# Nanobody mutations against PilT

The target is twitching motility protein PilT from an Actinomycetes bacterium.

Target sequence: MLAERLGAKVHVSAVTLAETLRGGPRDARVHSLVKSAVPHPVTPGLGRAAGELLGRTGRADAVDAIVAVTASGLGQRVRILTSDPDDLRALTAEMDGVSVVAV

Starting nanobody (both chains numbered sequentially): QVQLVESGGGSAQPGGSLRLSCAVSGSTFNIFYMGWFRQAPGKQRELVARILVAVRIINYADSVKGRFTISRDNGWNTVYLQSNSLKPEDSAVYYCNVERLNGLFGPEGDYWGQGTQVTVSS

Computed backbone of the complex, before any changes:
Amino acid sequence: MLAERLGAKVHVSAVTLAETLRGGPRDARVHSLVKSAVPHPVTPGLGRAAGELLGRTGRADAVDAIVAVTASGLGQRVRILTSDPDDLRALTAEMDGVSVVAV
Amino acid sequence: QVQLVESGGGSAQPGGSLRLSCAVSGSTFNIFYMGWFRQAPGKQRELVARILVAVRIINYADSVKGRFTISRDNGWNTVYLQSNSLKPEDSAVYYCNVERLNGLFGPEGDYWGQGTQVTVSS
């Protein structure tokens, strides 16, 4: 799950590494993509903001909320690339400049 | 970096109103909260109002609910505090605050303005 600005560098949340890395040979592809991206840490403040977003939207997926809040800090024209877009669309519905793209 | 300049402070009579403004300049990447704090002499600085910028989640101190309204412009360059029905206990230095939640685009943490005095006569 990646955040992307149009015409800008790819951004990833550190939380998505736990969702994608498994310690096997396919991890090499994830490592290659992460080397070319800007990784964002999950700080206590970001966790607080994600929790408030979950409360506002009635959602429960903390990983998706962390991704959504991370994307909201990148300014305008941010696209979140995901294989499961429904939750992220709900989380980002009120965010200016953030859209969700199914991949 | 981020710089904050408050304006709109001054004197008011009880029941009066003031509108505080905070101009935010510099990089606003990874700024997630904007708000107002206040500090009266001999007291700790306390939250007055805070907004989670991206989704307009707003928190008010109980002492100001229904009287104060926080808002911001579409560009996230200015945050306002409309302060109505002022009481003498609202007298304090009011500080604008923004919070950056990680250090990728500048130091993580709170940024403060220099403050603006609000004085409500008794």

All structures and binding outcomes here are computed, not measured.

## Step 1

Problem: In CDR2, Leu52 touches target Ala49, Val55 target Leu53, Arg56 and Met95, and Ile57 target Glu52 and Arg56. L52H+V55T+I57V: keep or toss?

Solution: Toss; predicted binding worsens greatly, with no reliable pose. More polar or smaller side chains may weaken this hydrophobic packing.

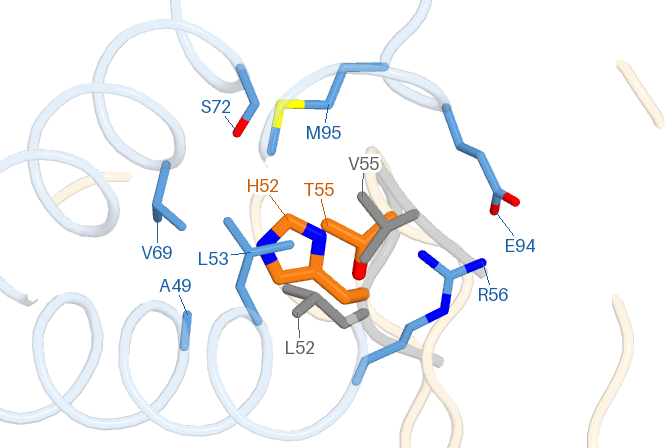
V55T and L52H near target Ala49, Leu53 and Met95, with old side chains gray, new ones orange and target residues blue. The close-ups each come from a single predicted structure, whose polar contacts are dashed; the description keeps to bonds found in a majority of the models.

## Step 2

Problem: Phe32 (CDR1) contacts target Leu46, Val69 and Gly73; in CDR3, Asn102 meets target Pro41 and Glu108 grazes target Thr43. Would F32I+N102S+E108Q loosen the grip?

Solution: No, the predicted grip stays about the same, so the start is retained. Ile32 only brushes the target and Ser102 still meets Pro41. Contacts gained elsewhere may offset the losses.

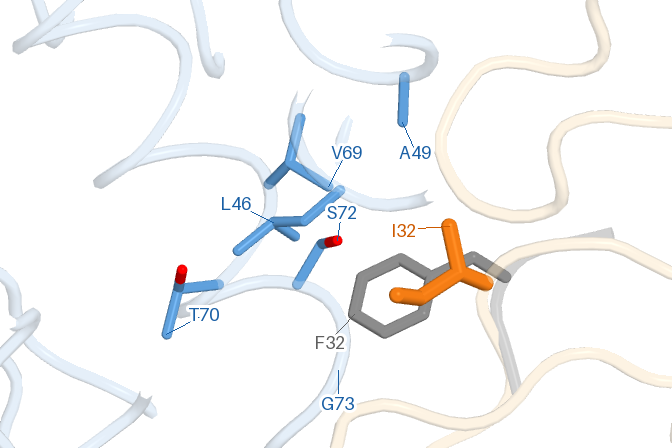
F32I near target Leu46, Val69 and Gly73.

## Step 3

Problem: Phe29 (CDR1) rests on target Arg5 and Leu74, Val55 on target Leu53 and Met95, and binder Arg56 skims target Arg56. Does F29S+V55D+R56G make a stronger partner?

Solution: No, a far weaker one is predicted, without a dependable pose. Aspartate probably suits Val55's hydrophobic surroundings poorly.

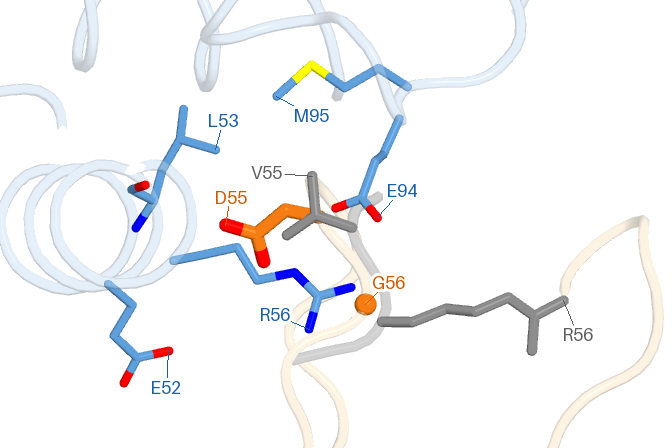
V55D and R56G overlaid on the earlier pose, near target Leu53, Arg56 and Met95.

## Step 4

Problem: Phe32 covers target Leu46 and Val69, Glu99 (CDR3) salt-bridges target Arg48, and Asn102 touches target Pro41. F32S+E99Y+N102Q: keep or toss?

Solution: Toss; modelled binding falls sharply and placement is uncertain. Losing a ring and a charge pair together may be responsible.

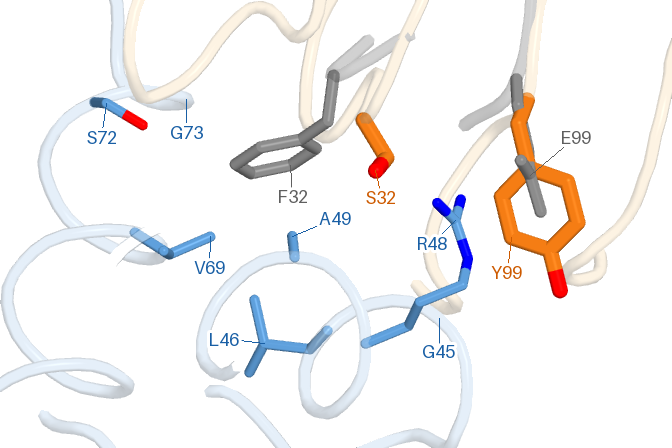
F32S and E99Y near target Leu46, Arg48 and Val69.

## Step 5

Problem: Tyr33 (CDR1) hydrogen-bonds to target Glu52 and Ala49's backbone. Phe29 meets target Arg5 and Leu74, and Leu52 target Ala49. Would F29I+Y33H+L52Y lose grip?

Solution: Yes, the computed grip loosens greatly, leaving no trustworthy pose. Histidine may be too short for tyrosine's bonds.

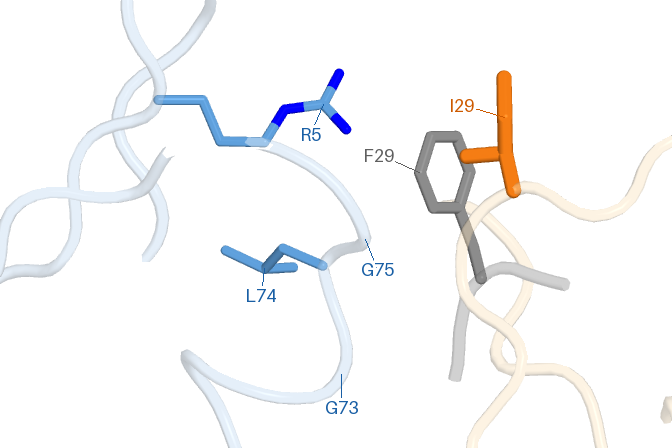
F29I near target Arg5 and Leu74.

## Step 6

Problem: Tyr33 and Ile57 both contact target Glu52, while Ala54 (CDR2) grazes target Ser72, Glu94 and Met95. Is Y33W+A54K+I57W a stronger partner?

Solution: No, it is predicted to be much weaker and docks unreliably. Three larger side chains may crowd the interface.

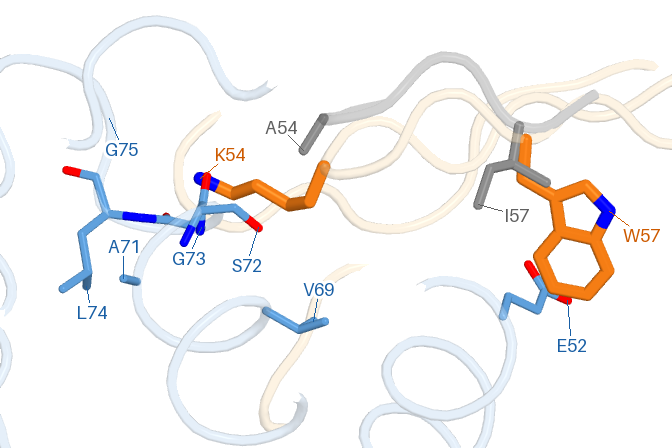
I57W and A54K overlaid on the earlier pose, near target Glu52 and Ser72.

## Step 7

Problem: Phe29 contacts target Arg5 and Leu74, binder Arg56 brushes target Arg56, and Glu99 pairs with target Arg48. F29S+R56G+E99Q: keep or toss?

Solution: Toss; predicted binding worsens. Ser29 and Gln99 only skim the target, Gly56 loses contact, and the Arg48 salt bridge disappears, a plausible cost. A pose survives here, suggesting that V55D contributed to step 3's larger drop.

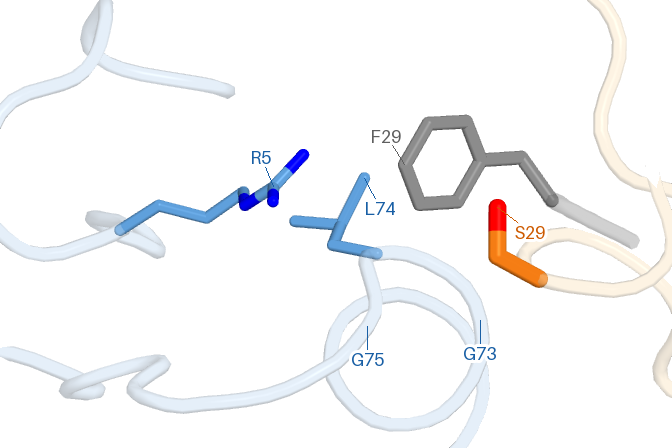
F29S near target Arg5, Gly73 and Gly75.

## Step 8

Problem: Tyr33 and Arg50 (CDR2) both bond to target Glu52; Phe105 (CDR3) brushes target His11, His40 and Leu74. Would Y33A+R50N+F105Y loosen the grip?

Solution: Yes, greatly in the prediction, which finds no settled pose. Removing two partners of Glu52 is a likely cause.

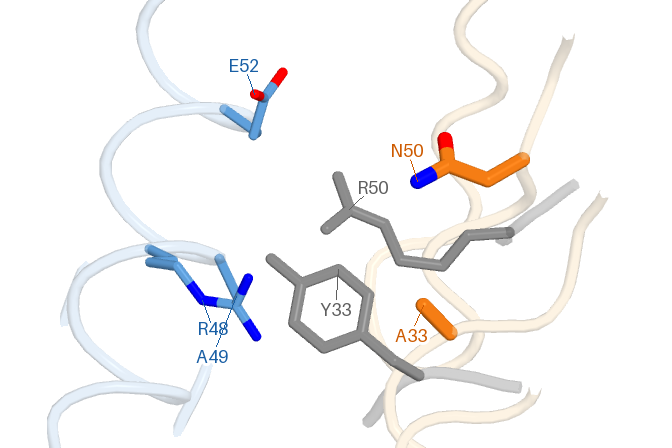
Y33A and R50N near target Arg48, Ala49 and Glu52.

## Step 9

Problem: Phe29 touches target Arg5 and Leu74, Tyr33 target Ala49 and Glu52, and Leu104 (CDR3) target His40 and Pro41. Does F29S+Y33L+L104I make a stronger partner?

Solution: No, a far weaker one is expected, with no convincing pose. Leucine cannot supply Tyr33's side-chain hydrogen bonds, which may matter.

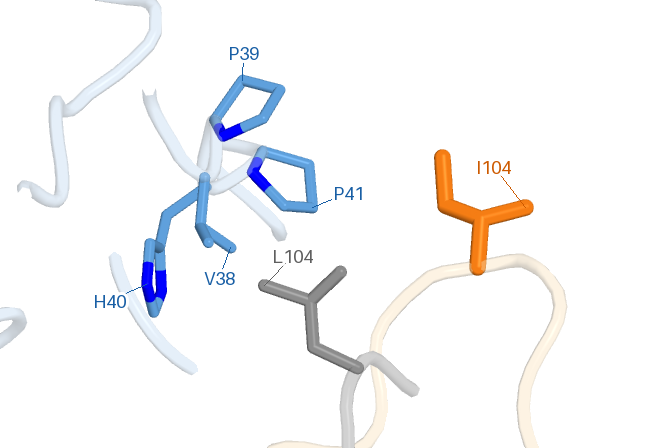
L104I overlaid on the earlier pose, near target His40 and Pro41.

## Step 10

Problem: Val55 sits against target Leu53 and Met95, Leu104 against target His40 and Pro41, and Glu108 grazes target Thr43. V55F+L104I+E108R: keep or toss?

Solution: Toss; computed binding drops steeply and the pose is unclear. Phenylalanine may be too bulky for valine's space.

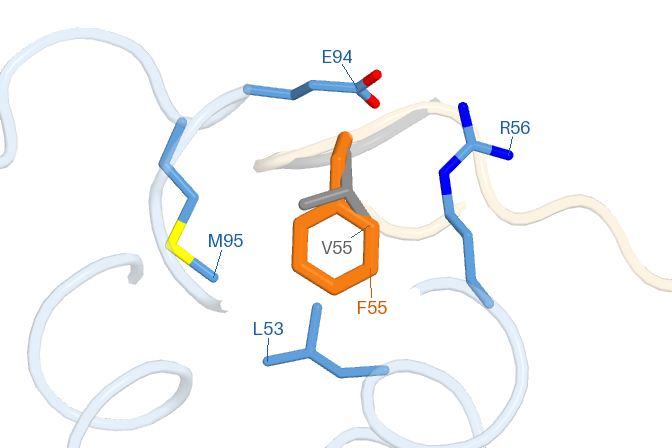
V55F near target Leu53, Arg56 and Met95.

## Step 11

Problem: Phe32 contacts target Leu46, Val69 and Gly73, Tyr33 bonds to target Ala49 and Glu52, and Ala54 skims target Met95. Would F32L+Y33L+A54R lose grip?

Solution: Yes, the predicted grip is far looser, without a credible pose. Tyr33's hydroxyl is gone again, and arginine may not fit at 54.

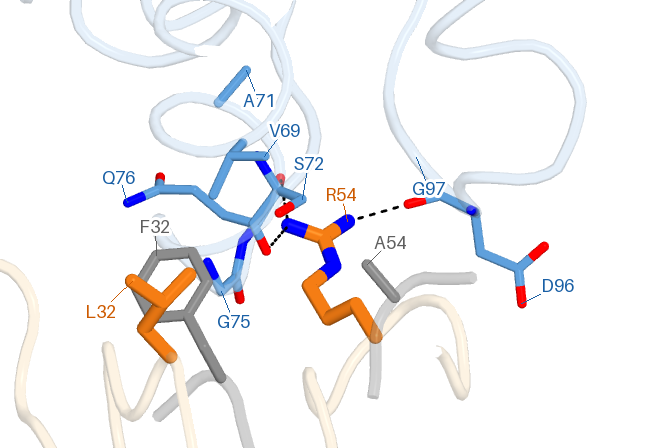
A54R and F32L near target Val69, Ser72 and Asp96.

## Step 12

Problem: Phe32 lies on target Leu46, Val69 and Gly73; binder Arg56 brushes target Arg56, and Phe105 target His11, His40 and Leu74. Is F32L+R56L+F105Y a stronger partner?

Solution: Yes, it is predicted to be stronger and becomes the best design so far. Leu32 packs against target Gly45 and Leu46, and Tyr105 against target Val38. Leu56 still grazes target Arg56, perhaps easing charge repulsion, but no mutation is isolated.

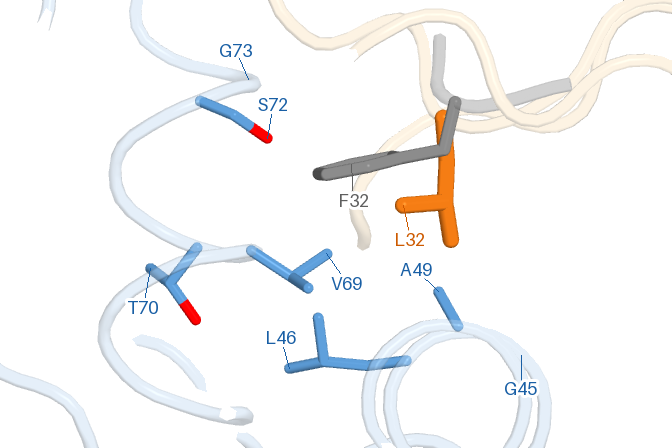
F32L near target Gly45, Leu46 and Val69.

## Step 13

Problem: Phe29 now touches target Arg5, Leu56 skims target Arg56, and Asn102 meets target Thr43. F29L+L56R+N102Y: keep or toss?

Solution: Toss; predicted binding worsens. Tyr102 contacts target Pro41 and Thr43, but Leu29 only brushes target Gly73 and Gly75. The restored arginine near target Arg56 may be unfavorable.

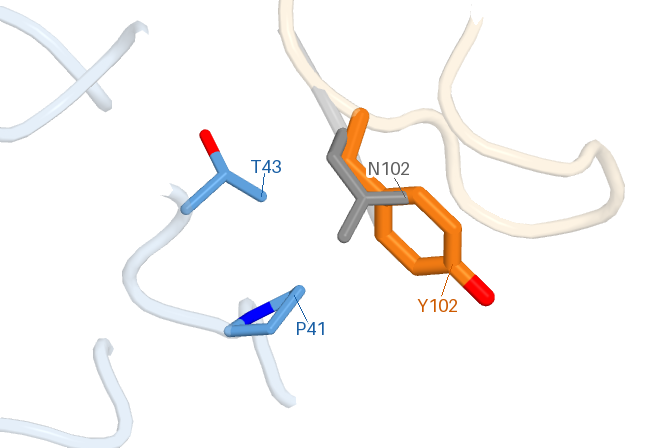
N102Y near target Pro41 and Thr43.

## Step 14

Problem: Phe29 contacts target Arg5, Leu32 target Gly45 and Leu46, and Asn102 target Thr43. Would F29L+L32G+N102Y loosen the grip?

Solution: No, the modelled grip tightens greatly, making this the best design so far. Leu29 and Gly32 make no lasting contact, but Tyr102 settles against target His40, Thr70 and Leu74 and hydrogen-bonds to Thr70's backbone. Glycine probably frees room for the ring, which sits elsewhere in step 13, although that variant also differs at position 56.

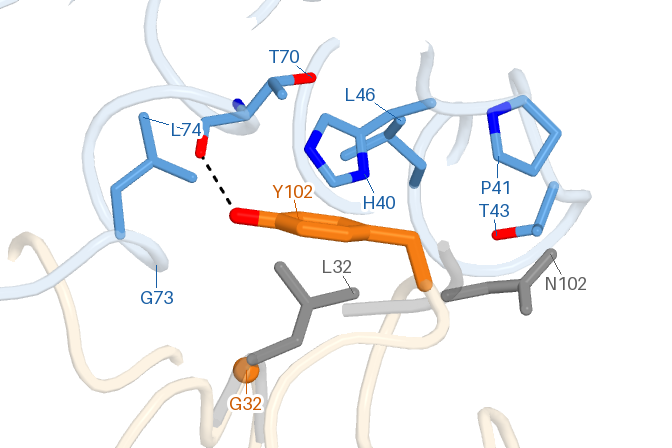
N102Y and L32G near target His40, Leu46, Thr70 and Leu74.

## Step 15

Problem: Tyr33 contacts target Arg48, Ala49 and Glu52, Leu104 target His40 and Leu74, and Glu108 target Thr43. Does Y33R+L104F+E108Y make a stronger partner?

Solution: No, a much weaker one is predicted. Phe104 meets target His11, Val38 and His40, and Tyr108 stays on Thr43. Arg33 salt-bridges Glu52 but loses the Ala49 backbone bond and brings positive charge beside Arg48, a probable net cost.

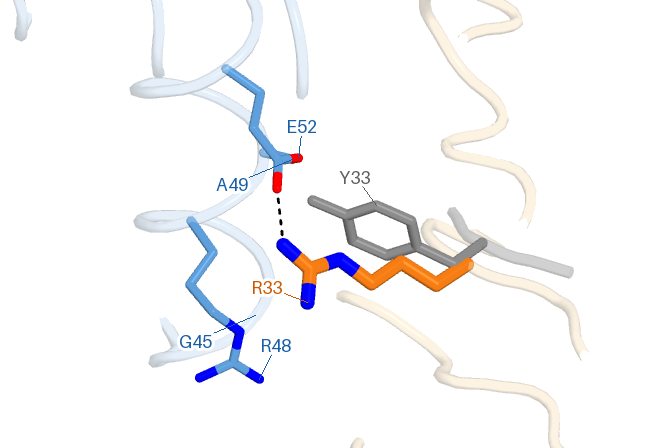
Y33R near target Arg48, Ala49 and Glu52.

## Step 16

Problem: Leu29 has no stable contact, Tyr102 lies against target His40, Thr70 and Leu74, and Tyr105 hydrogen-bonds to target Arg5 and Leu74's backbone. L29F+Y102N+Y105F: keep or toss?

Solution: Toss; predicted binding worsens greatly. Phe29 reaches Leu74, but Asn102 only grazes target Thr43 and Phe105 loses contact. The two tyrosines' lost packing and hydrogen bonds likely explain the drop.

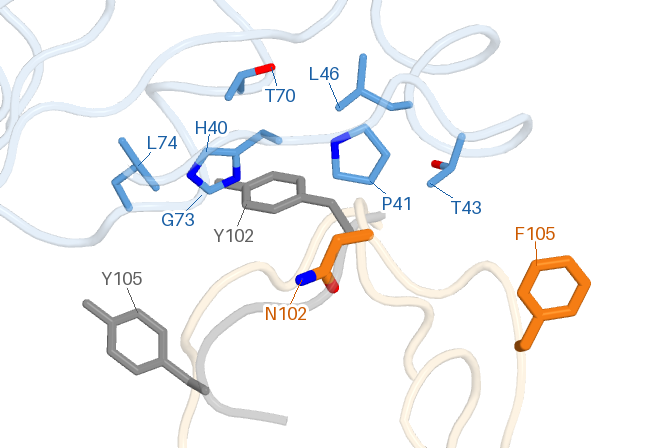
Y102N and Y105F near target His40, Thr70 and Leu74.

## What this target wants

The overall best comes from step 14 and carries F29L+F32G+R56L+N102Y+F105Y. Its modelled interface is confident, and its predicted binding far exceeds the start's.

Final sequence: QVQLVESGGGSAQPGGSLRLSCAVSGSTLNIGYMGWFRQAPGKQRELVARILVAVLIINYADSVKGRFTISRDNGWNTVYLQSNSLKPEDSAVYYCNVERLYGLYGPEGDYWGQGTQVTVSS

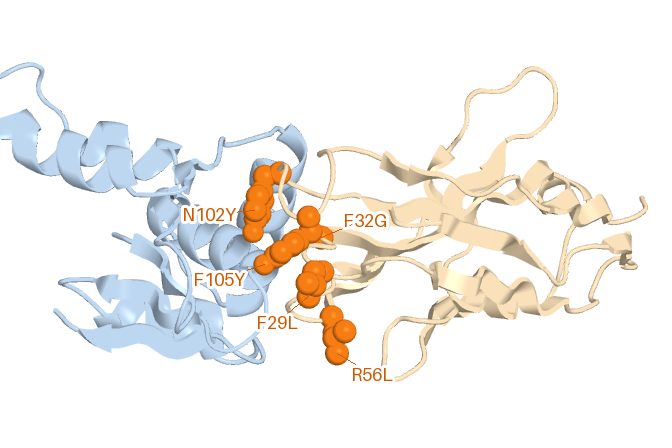
The final complex, target pale blue and binder pale orange, with side chains differing from the start as orange spheres.

The predictions favor three binder tyrosines: Tyr33 bonding to target Ala49 and Glu52, Tyr102 against target His40, Thr70 and Leu74 with glycine at binder position 32, and Tyr105 bonding to target Arg5 and Leu74.

They also favor keeping acidic Glu99 opposite target Arg48, Leu101 on target Gly45 and Leu46, and Leu104 on target His40 and Leu74. In CDR2, aliphatic Leu52, Val55 and Ile57 suit the target helix spanning Ala49 to Arg56.

They argue against replacing binder Tyr33 or Val55, putting long basic side chains at 54, or adding positive charge beside target Arg48 or Arg56. Because mutations always come in threes, these single-position preferences remain inferences.